# A nanobody meets a clostridial helix-turn-helix protein

A tyrosine stands out from a lysine-rich helix on our target, a helix-turn-helix domain-containing protein from Clostridium perfringens. Nearby, two acidic side chains offer a very different surface. Every structure and binding outcome here is predicted rather than measured.

Target: MCYKISLKNIRSYRKLKGYSQLRLAEEIGTSPATISRLENDREKAPKLDVIEQIGNVLKVSPFDLMELYEK

Starting nanobody: ELQLVESGGGLVQAGGSLTVSCAASGRTISTYVMGWSRQAPGKERELVAGITRNGKTNYADSVKGRFTISRDNAKNTLYLQMNSLKPEDTAMYYCAAAGGRSPYGDDDDDADYWGQGTQVTVSG

Here is the predicted structure of the unmutated complex.
């Protein structure tokens, strides 16, 4: 049994909250490219503090930005 | 071309309950993060409830414990059960879908979709 964590809900909640990648990146002090990598599960070692910052800006629990699934 | 149509809004007394529904067509909602947003006159739109592809729910603090979001994938329908309604819950309620994804990431839909809204008015 292998569990995987996806951060693709960042994109979903960003869109539902009306944020562009640029606006979100500016509010947490990172680049739109970093937001894009996180949203597509391409960030190699996502940092928890960045996920927390995204959750604080979007007013969404970091746990709701993550989805656990079994592969 | 996911289409979302809300229904079930109306006038309700404070302390009462109401269920609003969102019928979806064109695509299945099971692969989307779905949500309910509301907007009162002169206020910004607020996401009050969300539900992930795996059924995890999220609520705004202002409605936590009173509202319940649910999804019936067989009926392709999203629901918001609203209990203990207050006058400050008066708003236009919108159904929304964003980030349609395969669990395996091979067929994403980047578009977001919104319904026309259904009015909920709480008197008293």
């Amino acid at each position: 049994m292998c569990y995987k964590i996806s951060l693709k809900n960042i994109r979903s909640y960003r869109k539902l909250k009306g944020y562009s990648q640029l606006r979100l990146a500016e509010e947490i002090g990172t680049s739109p490219a970093t937001i894009s990598r996180l949203e597509n599960d391409r960030e190699k070692a996502p940092k928890l503090d960045v996920i927390e910052q995204i959750g604080n800006v979007l007013k969404v629990s970091p746990f709701d930005l993550m989805e656990l699934y079994e592969k | 071309e996911l289409q979302l149509v809300e229904s079930g809004g109306g006038l309700v007394q404070a302390g009462g309950s109401l269920t609003v529904s969102c019928a979806a067509s064109g695509r299945t909602i099971s692969t989307y993060v779905m949500g309910w947003s509301r907007q009162a006159p002169g206020k910004e739109r607020e996401l009050v409830a969300g539900i992930t592809r795996n059924g995890k729910t999220n609520y705004a603090d202002s409605v936590k414990g009173r509202f319940t979001i649910s999804r019936d994938n067989a009926k392709n329908t999203l629901y918001l059960q609203m209990n203990s309604l207050k006058p400050e819950d008066t708003a236009m309620y919108y159904c929304a879908a964003a980030g349609g994804r395969s669990p395996y990431g091979d067929d994403d839909d980047d578009a977001d979709y919104w319904g026309q809204g259904t009015q909920v008015t709480v008197s008293g």

Numbering runs sequentially along each chain, without an antibody scheme. That tyrosine is target Y13, and binder V33 and L47 rest against it. The binder's CDR2 loop faces the acidic D64 and E67, while CDR3 meets the target's basic K8, R11 and K15. Each mutant is built from, and compared with, the best design so far.

## CDR2 between target Y13 and E67

The first mutant combines N54Q and N58D. Binder N54 hydrogen-bonds to target E67 and the L68 backbone, while N58 grazes Y13, V60, S61 and D64. With these changes, the predicted complex weakens. No reliable pose emerges, though an aspartate near target D64 might be repelled.

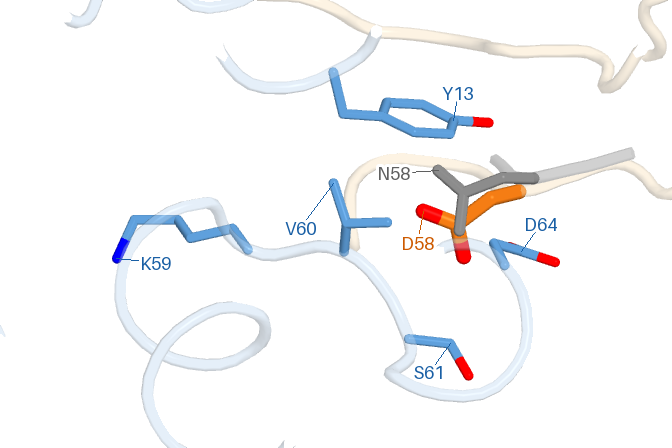
N58D beside target Y13, V60 and D64, with the old side chain gray, the new one orange and target residues blue. The close-ups each come from a single predicted structure, whose polar contacts are dashed; only those that persist from model to model count as bonds in the text.

Next come T52S and N58G, trimming two binder residues that brush target Y13 and D64. The pair is expected to hinder binding. The binder's placement is uncertain, but even light contacts may help seat the loop.

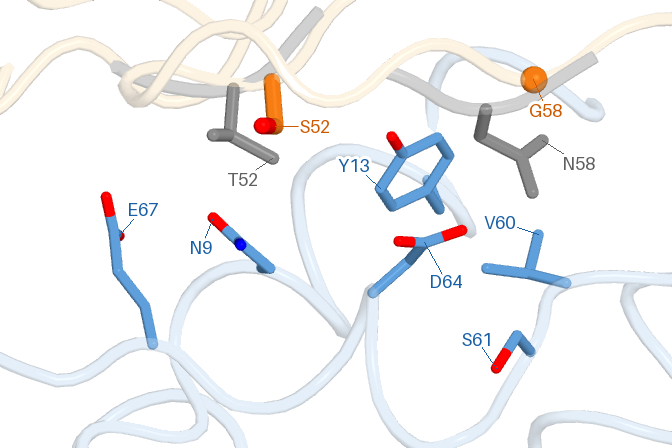
T52S and N58G near target Y13, V60, D64 and E67.

T52Y enlarges that threonine, while R53Q replaces an arginine that hydrogen-bonds to target N9 and S12 and forms a salt bridge with E67. The computation predicts weaker binding. Without a dependable pose, crowding and the lost charge are both possible causes.

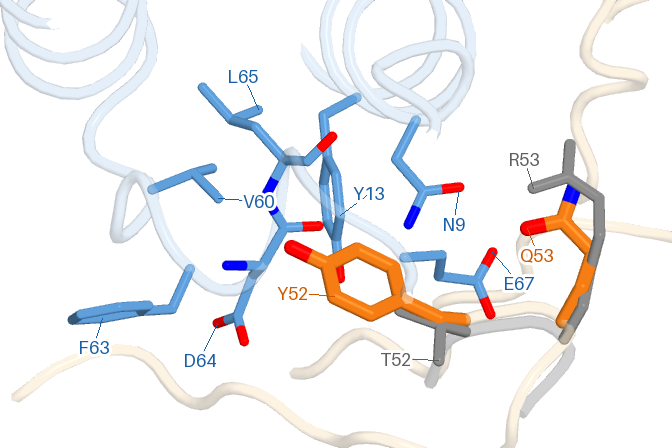
T52Y and R53Q laid onto the earlier pose, near target N9, Y13, D64 and E67.

Another mutant pairs T52Y with D108M in CDR3, where the aspartate forms a salt bridge with target K8. This binder is expected to bind far worse. It has no convincing placement; plausibly the ring is too bulky, and losing the acid may add to the cost.

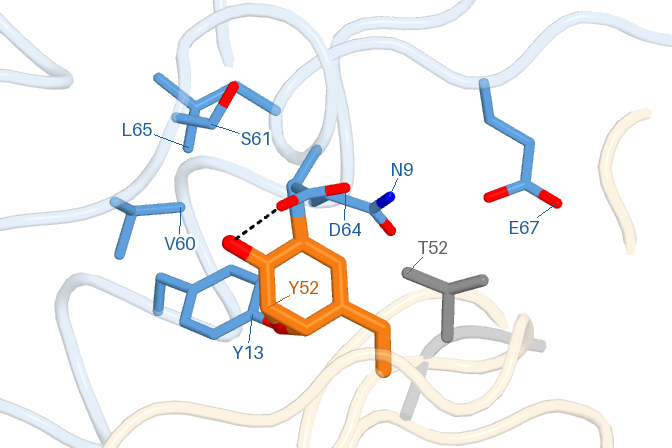
T52Y among target N9, Y13, D64 and E67.

## Target K8 and the stretch from F63 onward

N54S shortens the binder's contact with target E67, and R101L removes an arginine lying against the like-charged target K8 and R11. Owing to these changes, the modelled complex strengthens, and both carry forward. S54 still hydrogen-bonds to E67 and L101 touches K8, although binder R53 loses its salt bridge. A better-fitting serine or less repulsion in this pose could be responsible.

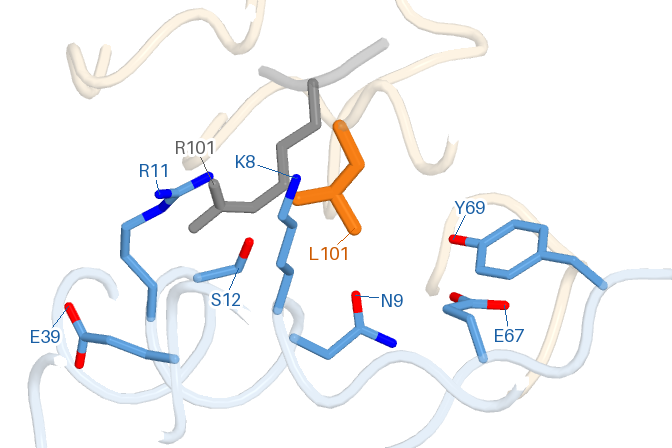
R101L near target K8, R11 and S12.

G99A alters a glycine that skims target S12, and Y104F alters a tyrosine hydrogen-bonded to the target E70 backbone. Together they are predicted to hinder binding. A99 now presses on S12 and F104 on target K71, perhaps too little to repay the lost hydrogen bond.

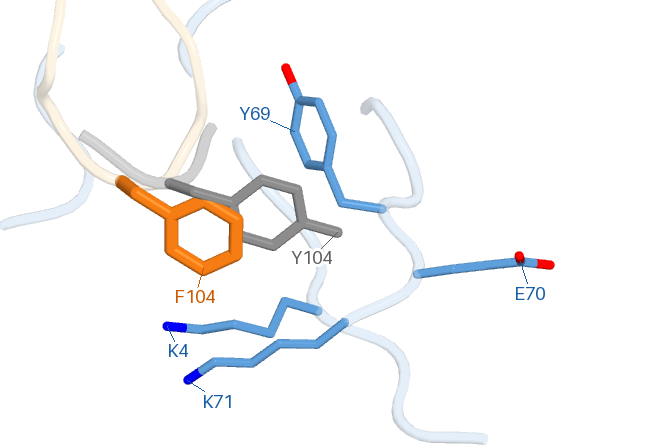
Y104F beside target K4, Y69, E70 and K71.

S54R replaces the serine bonded to target E67, while P103A replaces a proline resting on target Y69. The prediction is weaker binding. R54 keeps a backbone hydrogen bond with E67, but A103 makes no lasting contact and neighbouring bonds rearrange. Losing proline's packing and rigidity may matter.

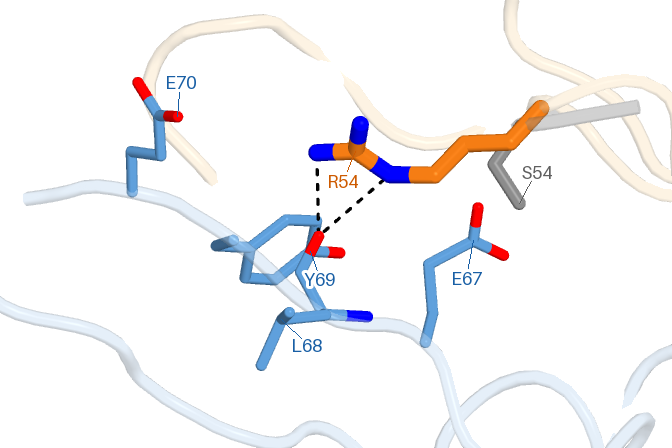
S54R alongside target E67, L68, Y69 and E70.

K56R changes a lysine that lies against target F63 and D64 and hydrogen-bonds to the F63 and M66 backbones. With it, L101R restores arginine where leucine touches target K8. This mutant is expected to bind better and becomes the best design so far. R56 keeps the packing without those bonds, while R101 now hydrogen-bonds to target N40. That new partner may make arginine acceptable at 101, though neither change is tested alone.

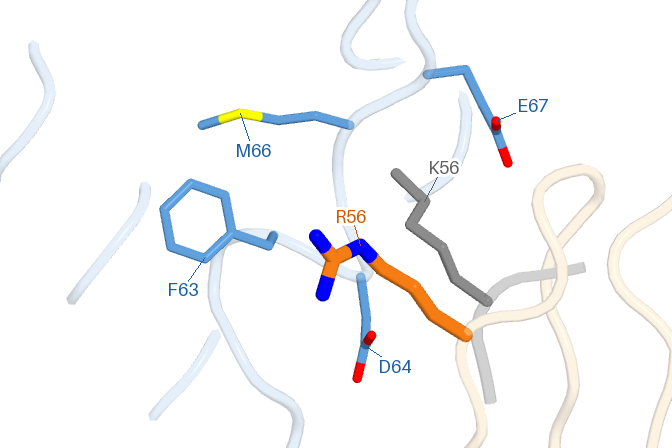
K56R near target F63, D64, M66 and E67.

P103I replaces the proline, now against target K4, S6 and Y69, and A111S changes a residue with no stable contact. The modelled complex holds about as well as before, and neither change is kept. I103 retains only Y69, and S111 grazes target K15. Binder D110 gains bonds to target R11 and K15, possibly offsetting the lost packing.

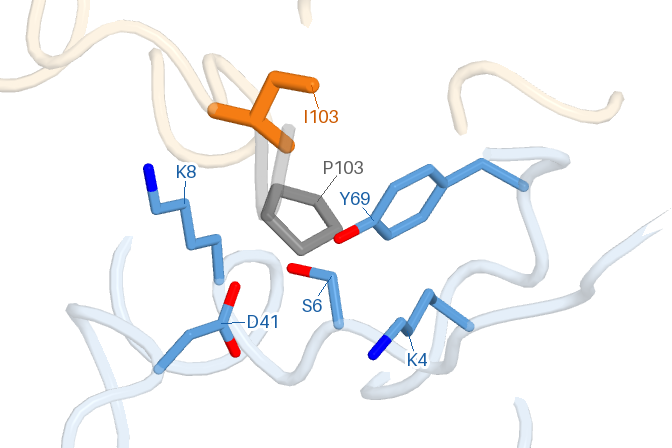
P103I near target K4, S6 and Y69.

## Around target D64, E67 and Y13

R53K and R56L replace two arginines, the first salt-bridged to target E67, the second lying on F63 and D64. For this binder, the pair greatly hinders predicted binding. The pose shifts, leaving K53 merely touching E67 and L56 touching D64. A poorer charge match with this acidic patch is a likely reason.

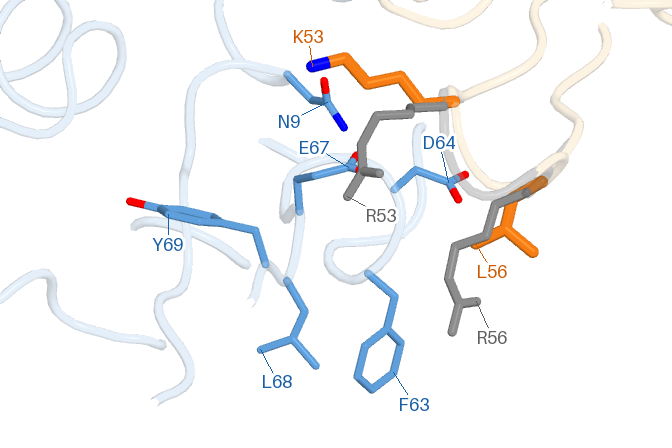
R53K and R56L facing target F63, D64 and E67.

G50V and S54Y add bulk where the binder only brushes target Y13 and E67, respectively. The computation predicts far weaker binding. No trustworthy pose results, so a shortage of room is only a guess.

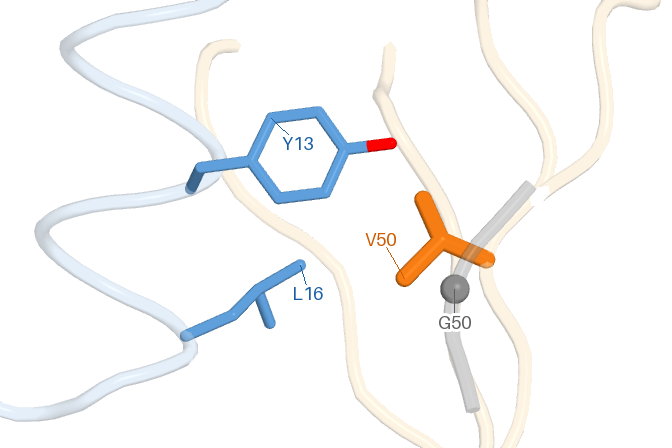
G50V beside target Y13 and L16.

R56K changes the arginine on target F63 and D64, while Y104F changes the ring against target K4, Y69 and K71. This binder is expected to bind far worse. Yet K56 regains its hydrogen bonds to the target backbone and F104 packs more broadly, so the contacts do not explain the drop.

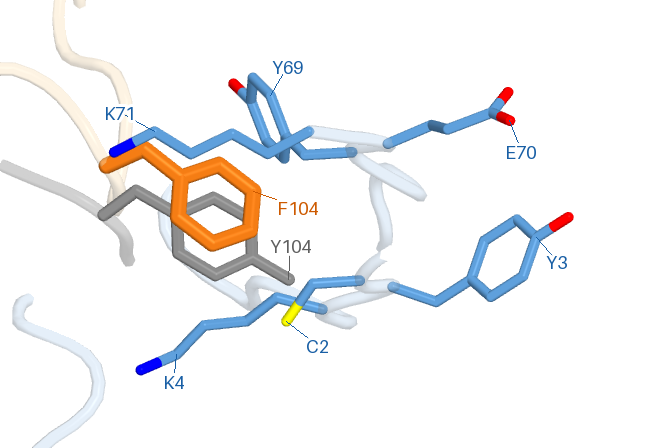
Y104F among target C2, K4, Y69, E70 and K71.

T52Y now accompanies Y104E. The threonine sits against target Y13 and D64, and the tyrosine against K4, Y69 and K71. With both changed, the predicted complex weakens sharply and has no clear pose. Every mutant carrying T52Y fares worse, suggesting a tight space, although each includes a second change.

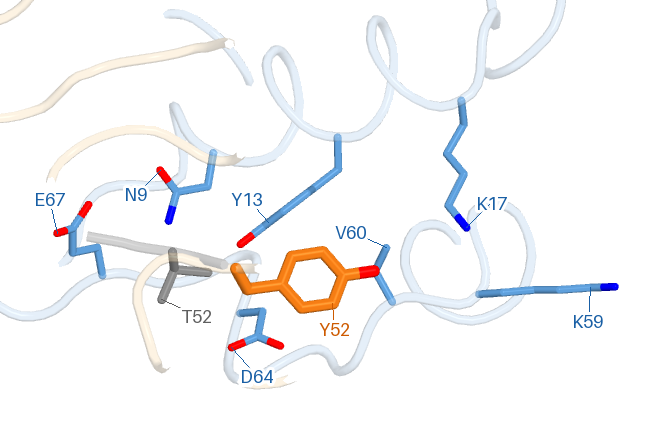
T52Y near target Y13, V60 and D64.

## CDR3 along the strands and the basic helix

T31Q changes a CDR1 residue that skims target K8, and S102M changes a serine touching target Y69. The pair is predicted to help binding, and both are kept. Q31 makes no persistent contact, whereas M102 spreads across target S6, K8 and Y69. Methionine's flexible, nonpolar chain plausibly suits the ring and the lysine's hydrocarbon stem, but its contribution is not isolated.

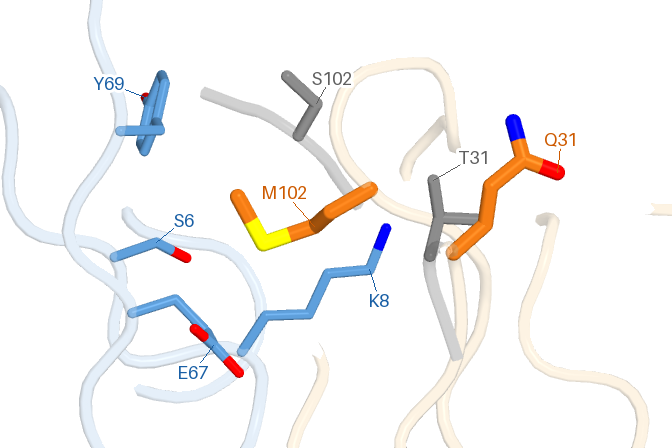
S102M and T31Q, with the old binder laid onto the new pose, near target S6, K8, E67 and Y69.

G99H replaces a glycine whose backbone hydrogen-bonds to target R11, and D112L replaces an aspartate salt-bridged to target K15. The prediction is much weaker binding. H99 finds no stable partner, while L112 lies on target K15 and L16. Nonpolar contact apparently cannot replace the lost polar bonds.

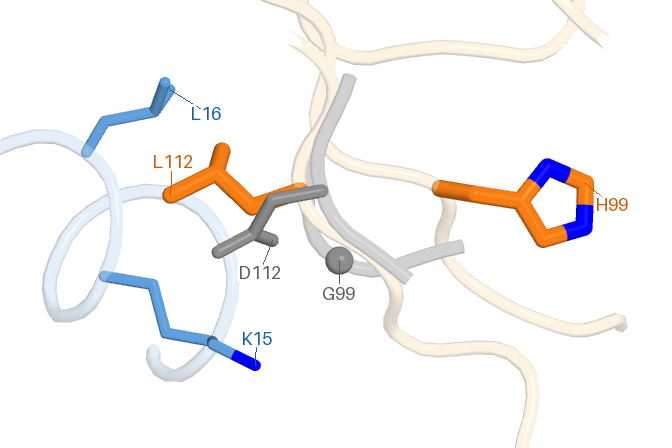
G99H and D112L, with the old binder laid onto the new pose, near target K15 and L16.

N58D alters an asparagine that now hydrogen-bonds to target Y13 and touches V60, while G105K alters a glycine with no regular partner. This mutant is expected to bind far worse. D58 only grazes target K59, and K105 only grazes K8. The Y13 bond is gone, and both new charges may meet repulsion, from target D64 and K8 respectively.

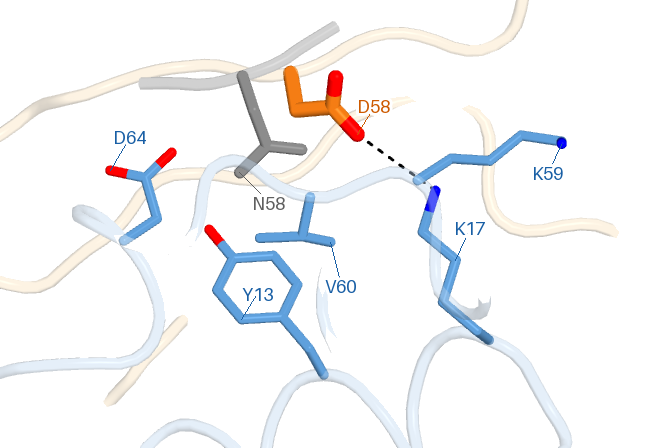
N58D near target Y13, K59, V60 and D64.

## The whole interface

The best design overall carries T31Q, N54S, K56R and S102M. It is predicted to bind far better than the start, with a confidently modelled interface.

Final nanobody: ELQLVESGGGLVQAGGSLTVSCAASGRTISQYVMGWSRQAPGKERELVAGITRSGRTNYADSVKGRFTISRDNAKNTLYLQMNSLKPEDTAMYYCAAAGGRMPYGDDDDDADYWGQGTQVTVSG

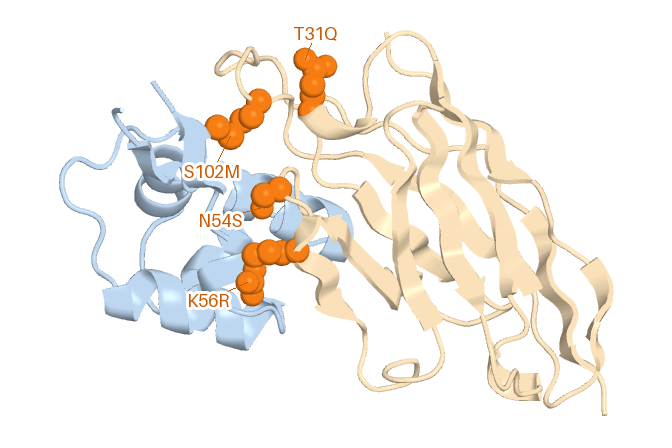
The final complex, with the target pale blue, the binder pale orange and side chains that differ from the start as orange spheres.

The predictions favor surrounding target Y13 with nonpolar binder V33 and L47, a compact T52 and a neutral, hydrogen-bonding N58. Opposite target D64 and E67, they favor arginines at binder positions 53 and 56, with a small polar serine at 54. In CDR3, the preferred combination has A98 and G99 bonding through their backbones to the helix, M102 covering target Y69, tyrosine at 104, and D112 pairing with target K15.

Because the changes come in pairs, rules for single positions remain inferences. Still, the predictions argue against bulk at binder positions 50, 52, 54 and 99, against an acid at 58, and against trading the charges at 56 and 112 for leucine.